The target was a TIGR01244 family protein from Alphaproteobacteria.

Target sequence: MRRDWKELDQQVTVAGQIRPEDVGQLAAAGFRVVMCNRPDGEEPGQPDWNEIAEACKHNGIAARYLPQADRSPTDYAVSGFVGAMRETEGKVFAYCRSGARSEALWNAAKARMAAGG

Starting minibinder: MNLSEGERRREIRRVRRYIERLARNLAFYREHFRQHGESEEGLETYRRIARYYAYYRRRLRELLQ

Here is the predicted structure of the unmutated complex.
């Protein structure tokens, strides 16, 4: 059930849509945050965020919901991503439909952290 | 497609759930556009979701008749 998971650096992986069943594998791989950048209801059959978040809770993973409408990151979502990076030393997994919005968001968060420090 | 009465009731519940989820997504996009303006990428997604919404609204009407 691999969906082109893309390691962007040692801490951050982006991907397309996951399912609740994938979360145990993420926990085993060292992910401590799962972040959804995809608004609920984009496609019929898309897992609801609450289903993913419940799986995260069961696996001791922090769940974050920072939906993006497109690849132009909002300030709120960038701040949320930066916050997630600072709150854990473990790996961060961010997903949307294909990973593209999540990657754009990470690039913006990375730039903000570099500028601030 | 020929549905039994039980299958029809199950399909109605499924379609209502999809309609609710699509409606929430459309509201997300409308609020996003209000706050940040429209983008071509965002509008393309919005239009696609609106088409799903219209389809399932029509499907529901057919199932209830």
């Amino acid at each position: 059930m691999r969906r082109d998971w893309k390691e962007l650096d040692q801490q951050v992986t982006v991907a397309g849509q996951i399912r609740p069943e994938d979360v145990g594998q993420l926990a085993a791989a060292g992910f401590r945050v799962v972040m959804c950048n995809r608004p609920d209801g984009e496609e019929p059959g898309q897992p609801d965020w609450n289903e993913i978040a419940e799986a995260c809770k069961h696996n001791g993973i922090a769940a974050r919901y920072l939906p993006q409408a497109d690849r132009s990151p909002t300030d709120y979502a960038v701040s949320g991503f930066v916050g997630a990076m600072r709150e854990t030393e473990g790996k961060v997994f961010a997903y949307c439909r294909s990973g593209a919005r999540s990657e754009a968001l990470w690039n913006a968060a990375k730039a903000r952290m570099a500028a601030g420090g | 497609m020929n549905l039994s009465e039980g299958e029809r009731r199950r399909e109605i519940r499924r379609v209502r759930r999809y309609i609710e989820r699509l409606a929430r997504n459309l509201a997300f996009y409308r609020e996003h556009f209000r706050q940040h303006g429209e983008s071509e990428e965002g509008l393309e997604t919005y239009r696609r979701i609106a088409r799903y919404y219209a389809y399932y609204r029509r499907r529901l009407r057919e199932l209830l008749q």

All structures and changes in binding were computed, and none was confirmed by measurement.

## Design 1

Arg21→Gln and Asn25→Leu altered the binder's first helix. Arg21 had only grazed the target, while Asn25 lay against target Asp40, Gly41 and Glu42, hydrogen-bonding to the Asp40 backbone. The pair was a large predicted improvement on the start and became the working design. Gln21 hydrogen-bonded to target Asp48, Leu25 covered Pro39, Gly41 and Glu42, and binder Tyr18 gained a bond to the Gly41 backbone. Either mutation may have improved the fit to this loop.

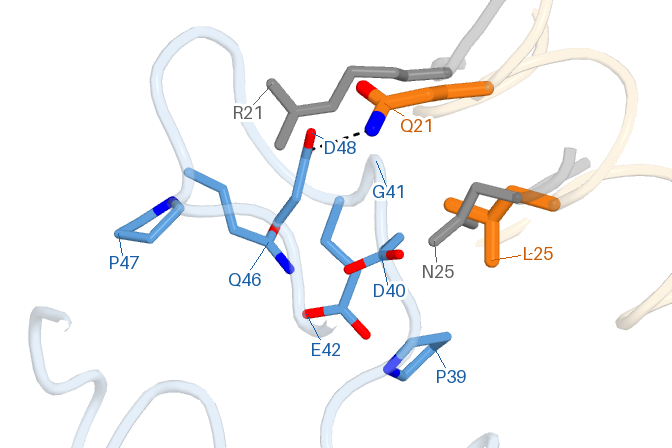
Arg21→Gln and Asn25→Leu near target Pro39–Glu42 and Gln46–Asp48, with old side chains gray, new ones orange and target residues blue. Here and below, any dashes link polar atoms that lie close in one sampled model; only those that persist from model to model count as bonds in the text.

## Design 2

Glu41→Tyr and Tyr52→His changed the second helix. Glu41 had touched target Asp70 and held Arg71 through a salt bridge and a backbone hydrogen bond; Tyr52 bonded to target Glu43 and rested on Pro44. Introducing both sharply lowered predicted affinity. Tyr41 kept only the Asp70 contact and His52 made no lasting contact, so either loss could be responsible.

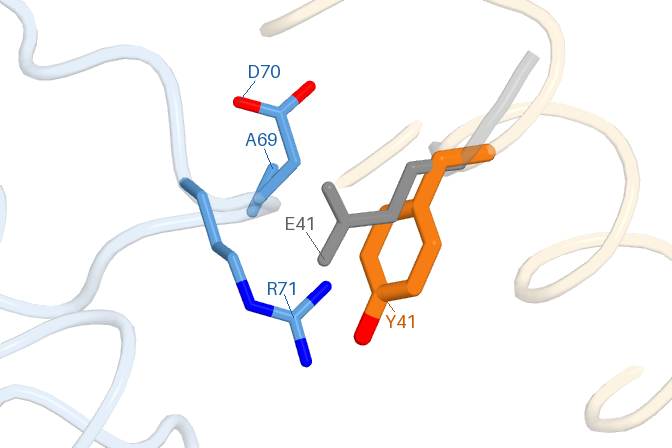
Glu41→Tyr beside target Ala69, Asp70 and Arg71.

## Design 3

Tyr18→Ile, Tyr29→Glu and His32→Phe came together. Tyr18 had lain across target Gly41, Glu43 and Pro44; the other two met Ala69, with Tyr29 bonding to its backbone. The set was predicted to underperform the working design badly. No reliable placement emerged, though losing two tyrosines and adding negative charge near acidic loops were plausible costs.

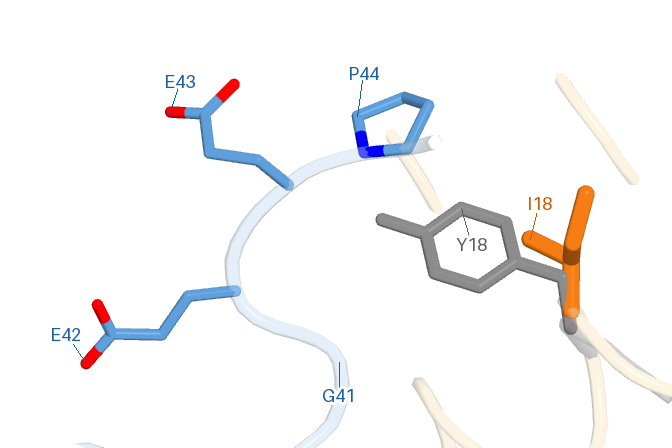
Tyr18→Ile, overlaid on the earlier pose, beside target Gly41–Pro44.

## Design 4

Gln35→Glu changed a residue with no stable target contact, and Tyr52→His again replaced the partner of target Glu43 and Pro44. Next to the working design, this variant was predicted to bind far worse. Neither new residue engaged the target. Histidine's shorter reach was the likelier cause, although the added charge could have contributed.

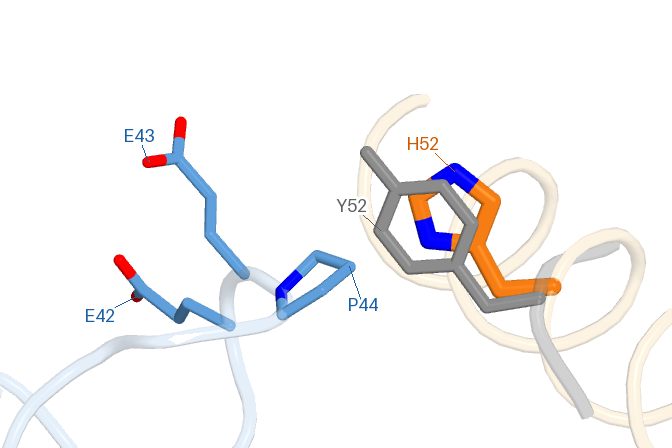
Tyr52→His beside target Glu42, Glu43 and Pro44.

## Design 5

Arg24→Val replaced a residue without a steady partner, and Gly42→Ala one that skimmed target Asp70. With these mutations, the complex was predicted to form more readily, and both were carried forward. Ala42 settled against Asp70, while Val24 made no consistent contact. Alanine's methyl may have filled a gap and steadied the helix, but its effect was not isolated.

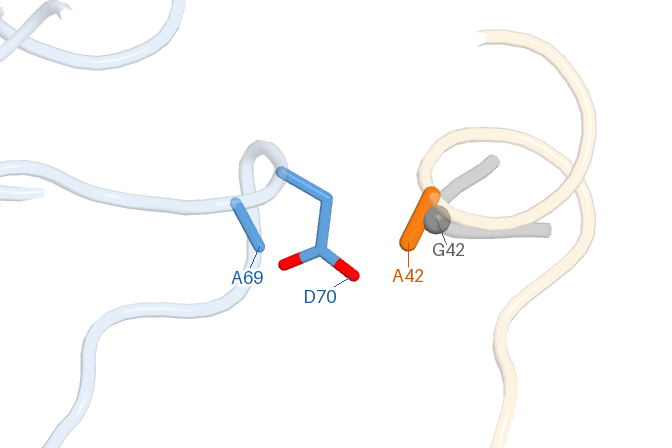
Gly42→Ala beside target Ala69 and Asp70.

## Design 6

Tyr18→Lys was combined with Phe28→Met and Arg48→Asn. Tyr18 had covered the target's Gly41–Pro44 stretch, Phe28 sat among Pro39, Pro67, Gln68 and Ala69, and Arg48 bonded to the Glu42 backbone. Relative to the working design, the set was predicted to strongly disfavor complex formation. The binding geometry became uncertain, perhaps because flexible chains could not replace two broad rings.

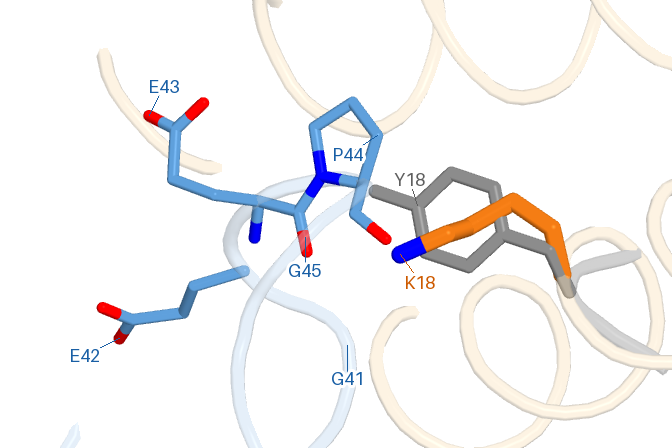
Tyr18→Lys, overlaid on the earlier pose, beside target Gly41–Gly45.

## Design 7

Tyr18→Leu replaced the ring bonded to target Gly41, and Ala42→Gly removed the methyl against Asp70. The result was a large predicted regression from the working design. Leu18 lost hold of the target, and Gly42 only brushed it. New contacts from binder Gln21 and Tyr29 apparently did not compensate. Leucine probably lacked tyrosine's reach and flat face, though the reversion may also have mattered.

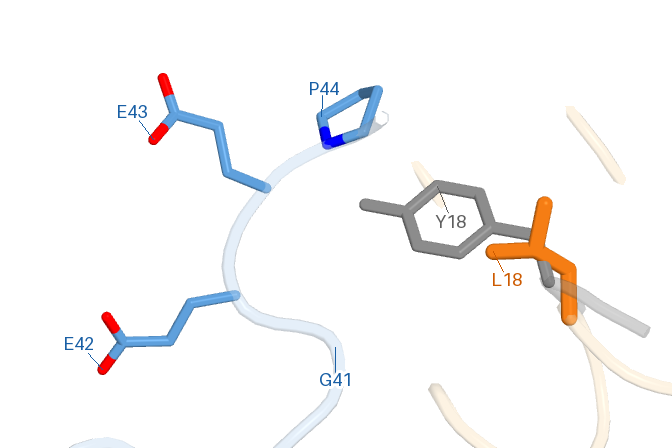
Tyr18→Leu beside target Gly41–Pro44.

## Design 8

The mutations were Phe28→Gln, Ser39→Asp and Tyr56→Gln. Phe28 had spanned target Pro39 and Pro67–Ala69, Ser39 in the binder's loop hydrogen-bonded to Asp70, and Tyr56 grazed Pro44. Introducing them greatly reduced predicted affinity, leaving no dependable model of the complex. Glutamine may have suited the proline-lined patch poorly, and Asp39 may have repelled target Asp70.

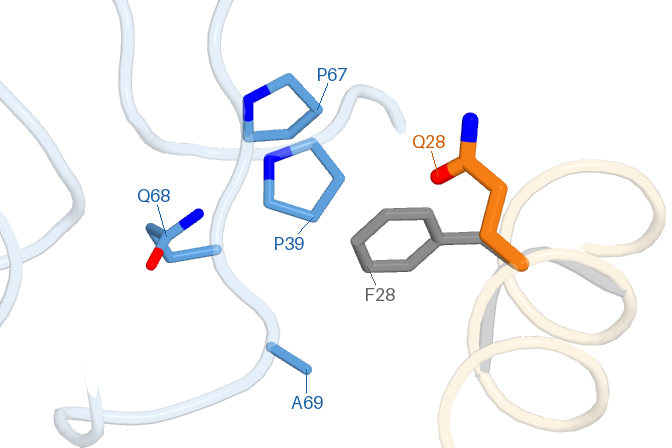
Phe28→Gln, overlaid on the earlier pose, beside target Pro39 and Pro67–Ala69.

## Design 9

Leu25→Phe and Ile49→Arg replaced two residues touching target Glu42; Leu25 also met Pro39 and Gly41. In prediction, the pair fell far short of the working design. Phe25 kept the same neighbors and Arg49 bonded to the Glu42 backbone, but binder Tyr18 lost target Gly41, and binder Glu41 lost its packing against Arg71. The added bulk may have disturbed the surrounding fit.

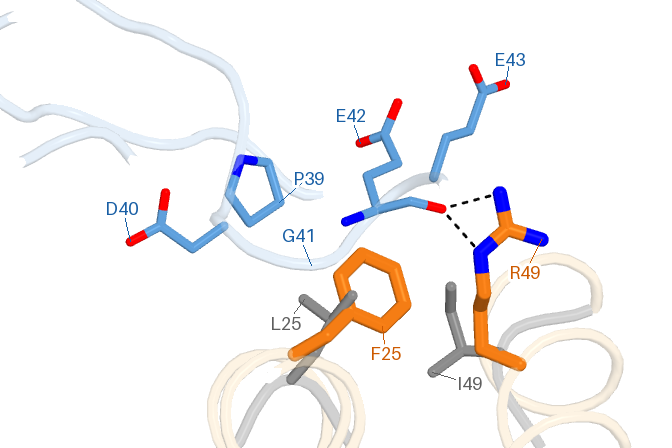
Leu25→Phe and Ile49→Arg beside target Pro39–Glu43.

## Design 10

Phe28→Val and Glu41→Leu changed the ring at target Pro39 and Pro67 and the acid paired with Arg71. Compared with the working design, the variant was predicted to bind much worse. The binder shifted: Val28 met target Thr74 and Tyr76, and Tyr18 moved to Asp40 and Asp48. Leu41 still touched Asp70 and Arg71, without polar bonds. The original residues probably helped fix the binder's position.

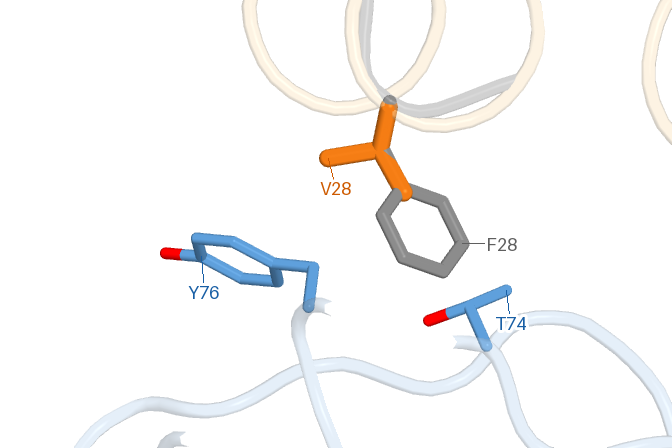
Phe28→Val beside target Thr74 and Tyr76, with the old binder overlaid on the new pose.

## Design 11

Tyr18→Trp and Leu25→Gln altered two residues lying along the target's Pro39–Pro44 loop. After these mutations, the modelled complex formed far less readily, and its arrangement was unclear. Tryptophan may have been the wrong shape, but the two effects could not be separated.

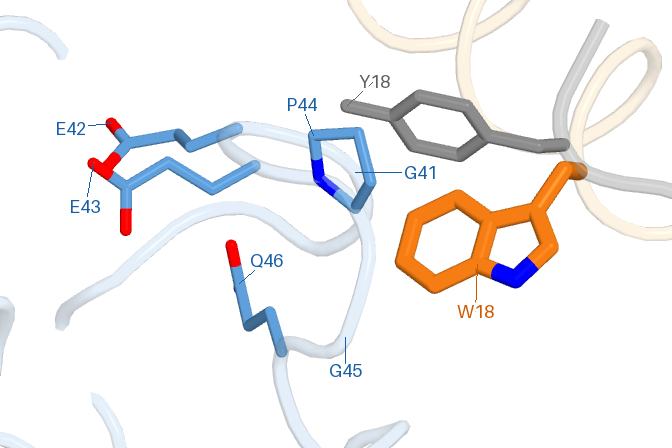
Tyr18→Trp beside target Gly41–Gln46.

## Design 12

Phe28→Gln, His36→Phe and Glu41→Asp changed the partners of the target's proline-lined patch, Thr74 and Arg71, respectively. Relative to the working design, they seemed in the model to weigh heavily against complex formation. No trustworthy pose resulted. Losing the ring at 28 and shortening the acid at 41 were both possible causes.

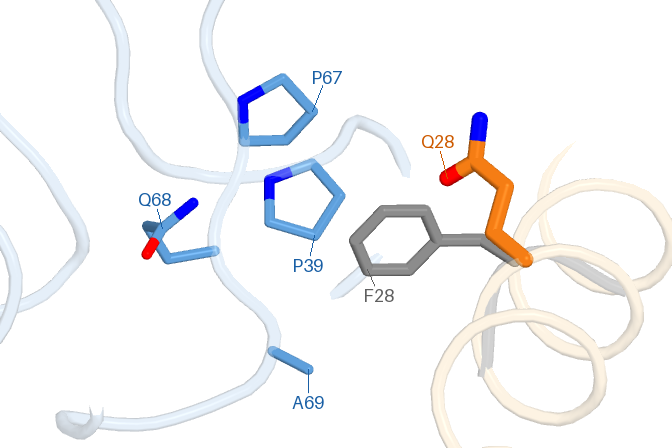
Phe28→Gln, overlaid on the earlier pose, near target Pro39 and Pro67–Ala69.

## Design 13

Arg14→Lys, Leu25→Gly and Arg30→Glu came next. Neither arginine had a stable target contact, whereas Leu25 covered target Pro39, Gly41 and Glu42. The set was a predicted improvement and became the working design. Gly25 scarcely met the target, but binder Arg17 gained a salt bridge to Glu51 and Gln21 a bond to the Gly45 backbone. Tyr18 traded target Gly41 and Glu43 for Gly45. Removing leucine may have let the helix settle differently, although the altered surface charge could also have helped.

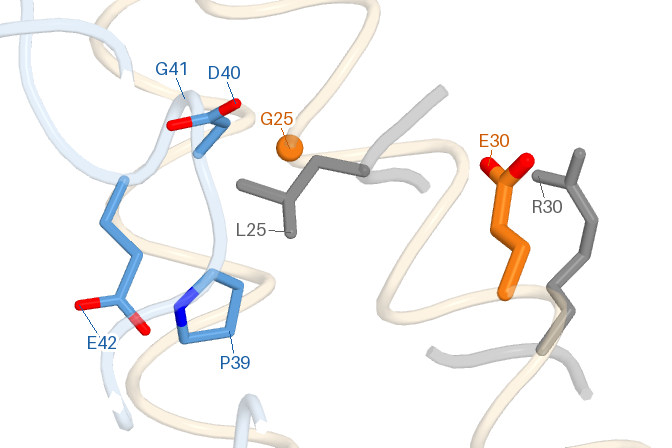
Leu25→Gly and Arg30→Glu, shown with target Pro39–Glu42.

## Design 14

Leu22→Phe and Tyr52→Val replaced two residues against target Glu43; Tyr52 also covered Pro44. Introducing them lowered predicted affinity. Phe22 reached both target residues and Val52 kept Pro44, but Arg17 lost target Glu51, and Gln21 its bonds to the Gly45 and Gln46 backbones. Moving the ring between helices may have displaced these polar contacts.

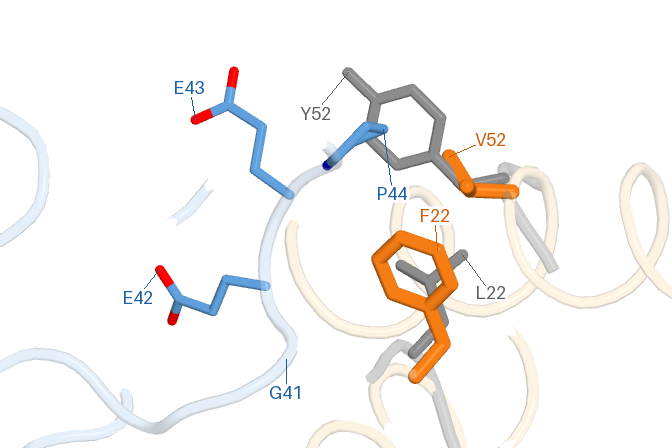
Leu22→Phe and Tyr52→Val beside target Gly41–Pro44.

## Design 15

Tyr18→Met, Gly25→Gln and Ile49→Asn were combined. Tyr18 had rested on target Pro44 and Gly45, Gly25 skimmed Asp40 and Gly41, and Ile49 met Glu42. The set was predicted to underperform the working design by a wide margin. The binder could not be placed with confidence, so lost packing at 18 and 49 was only a possible explanation.

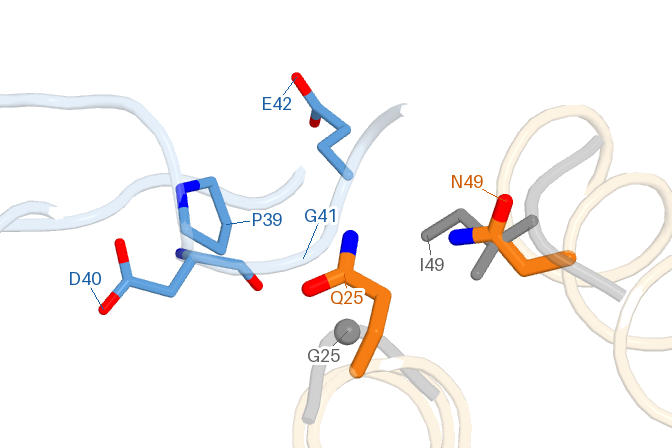
Gly25→Gln and Ile49→Asn, overlaid on the earlier pose, beside target Pro39–Glu42.

## Design 16

Arg17→Phe and Arg48→Ala removed two positive charges. Arg17 had formed salt bridges with target Asp48 and Glu51, while Arg48 sat near the like-charged target Arg97. The variant was predicted to bind about as well as the working design and was not adopted. Phe17 only grazed Asp48, and Ala48 had no steady partner. Relief of repulsion may have offset the lost bridges, or neither mattered much.

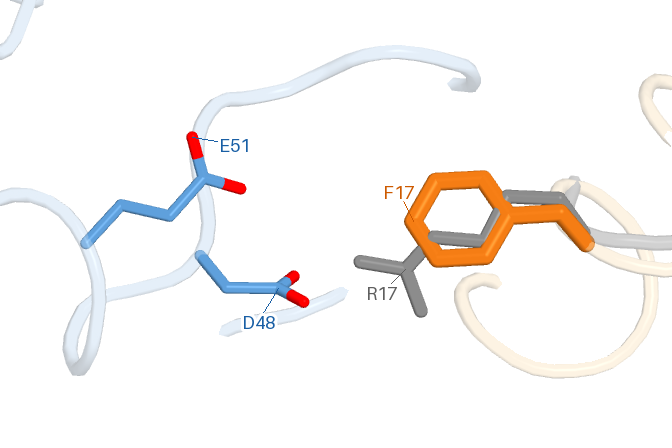
Arg17→Phe beside target Asp48 and Glu51.

## The resulting binder

Design 13 was the best overall, predicted to bind far better than the start. It carried Arg14→Lys, Arg21→Gln, Arg24→Val, Asn25→Gly, Arg30→Glu and Gly42→Ala.

Final sequence: MNLSEGERRREIRKVRRYIEQLAVGLAFYEEHFRQHGESEEALETYRRIARYYAYYRRRLRELLQ

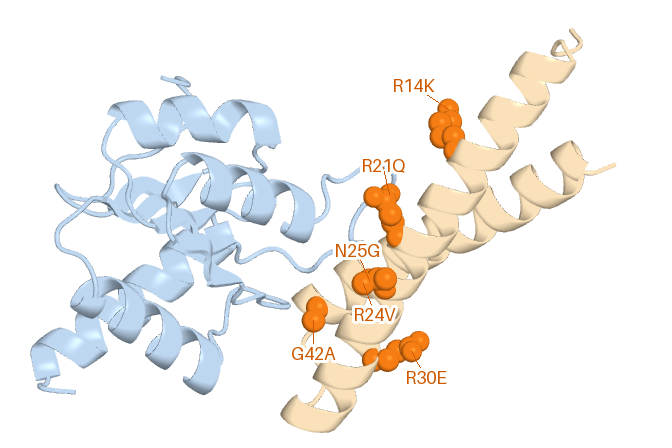
The final complex, with the target pale blue, the binder pale orange and side chains that differ from the start as orange spheres.

## What the predictions favored

Because no mutation was tried alone, these preferences are inferences. The predictions favored aromatic rings against the target's proline-bearing loops: binder Tyr18 and Tyr52 around Pro44, and Phe28 at Pro39 and Pro67–Ala69. Every design replacing one fared worse, even with tryptophan at 18.

Around these rings, the better models paired binder Glu41 with target Arg71, Ser39 with Asp70, Tyr29 with the Ala69 backbone, and Gln21 with Asp48. Binder Ala42 and Ile49 supplied compact nonpolar packing against target Asp70 and Glu42. Position 25 accommodated leucine or glycine, and the arginines at 17 and 48 were jointly dispensable.

The predictions argued against combinations that added bulk at binder positions 25 and 49, shortened or neutralized Glu41, or put acids at 29 or 39, facing the target's acidic loops.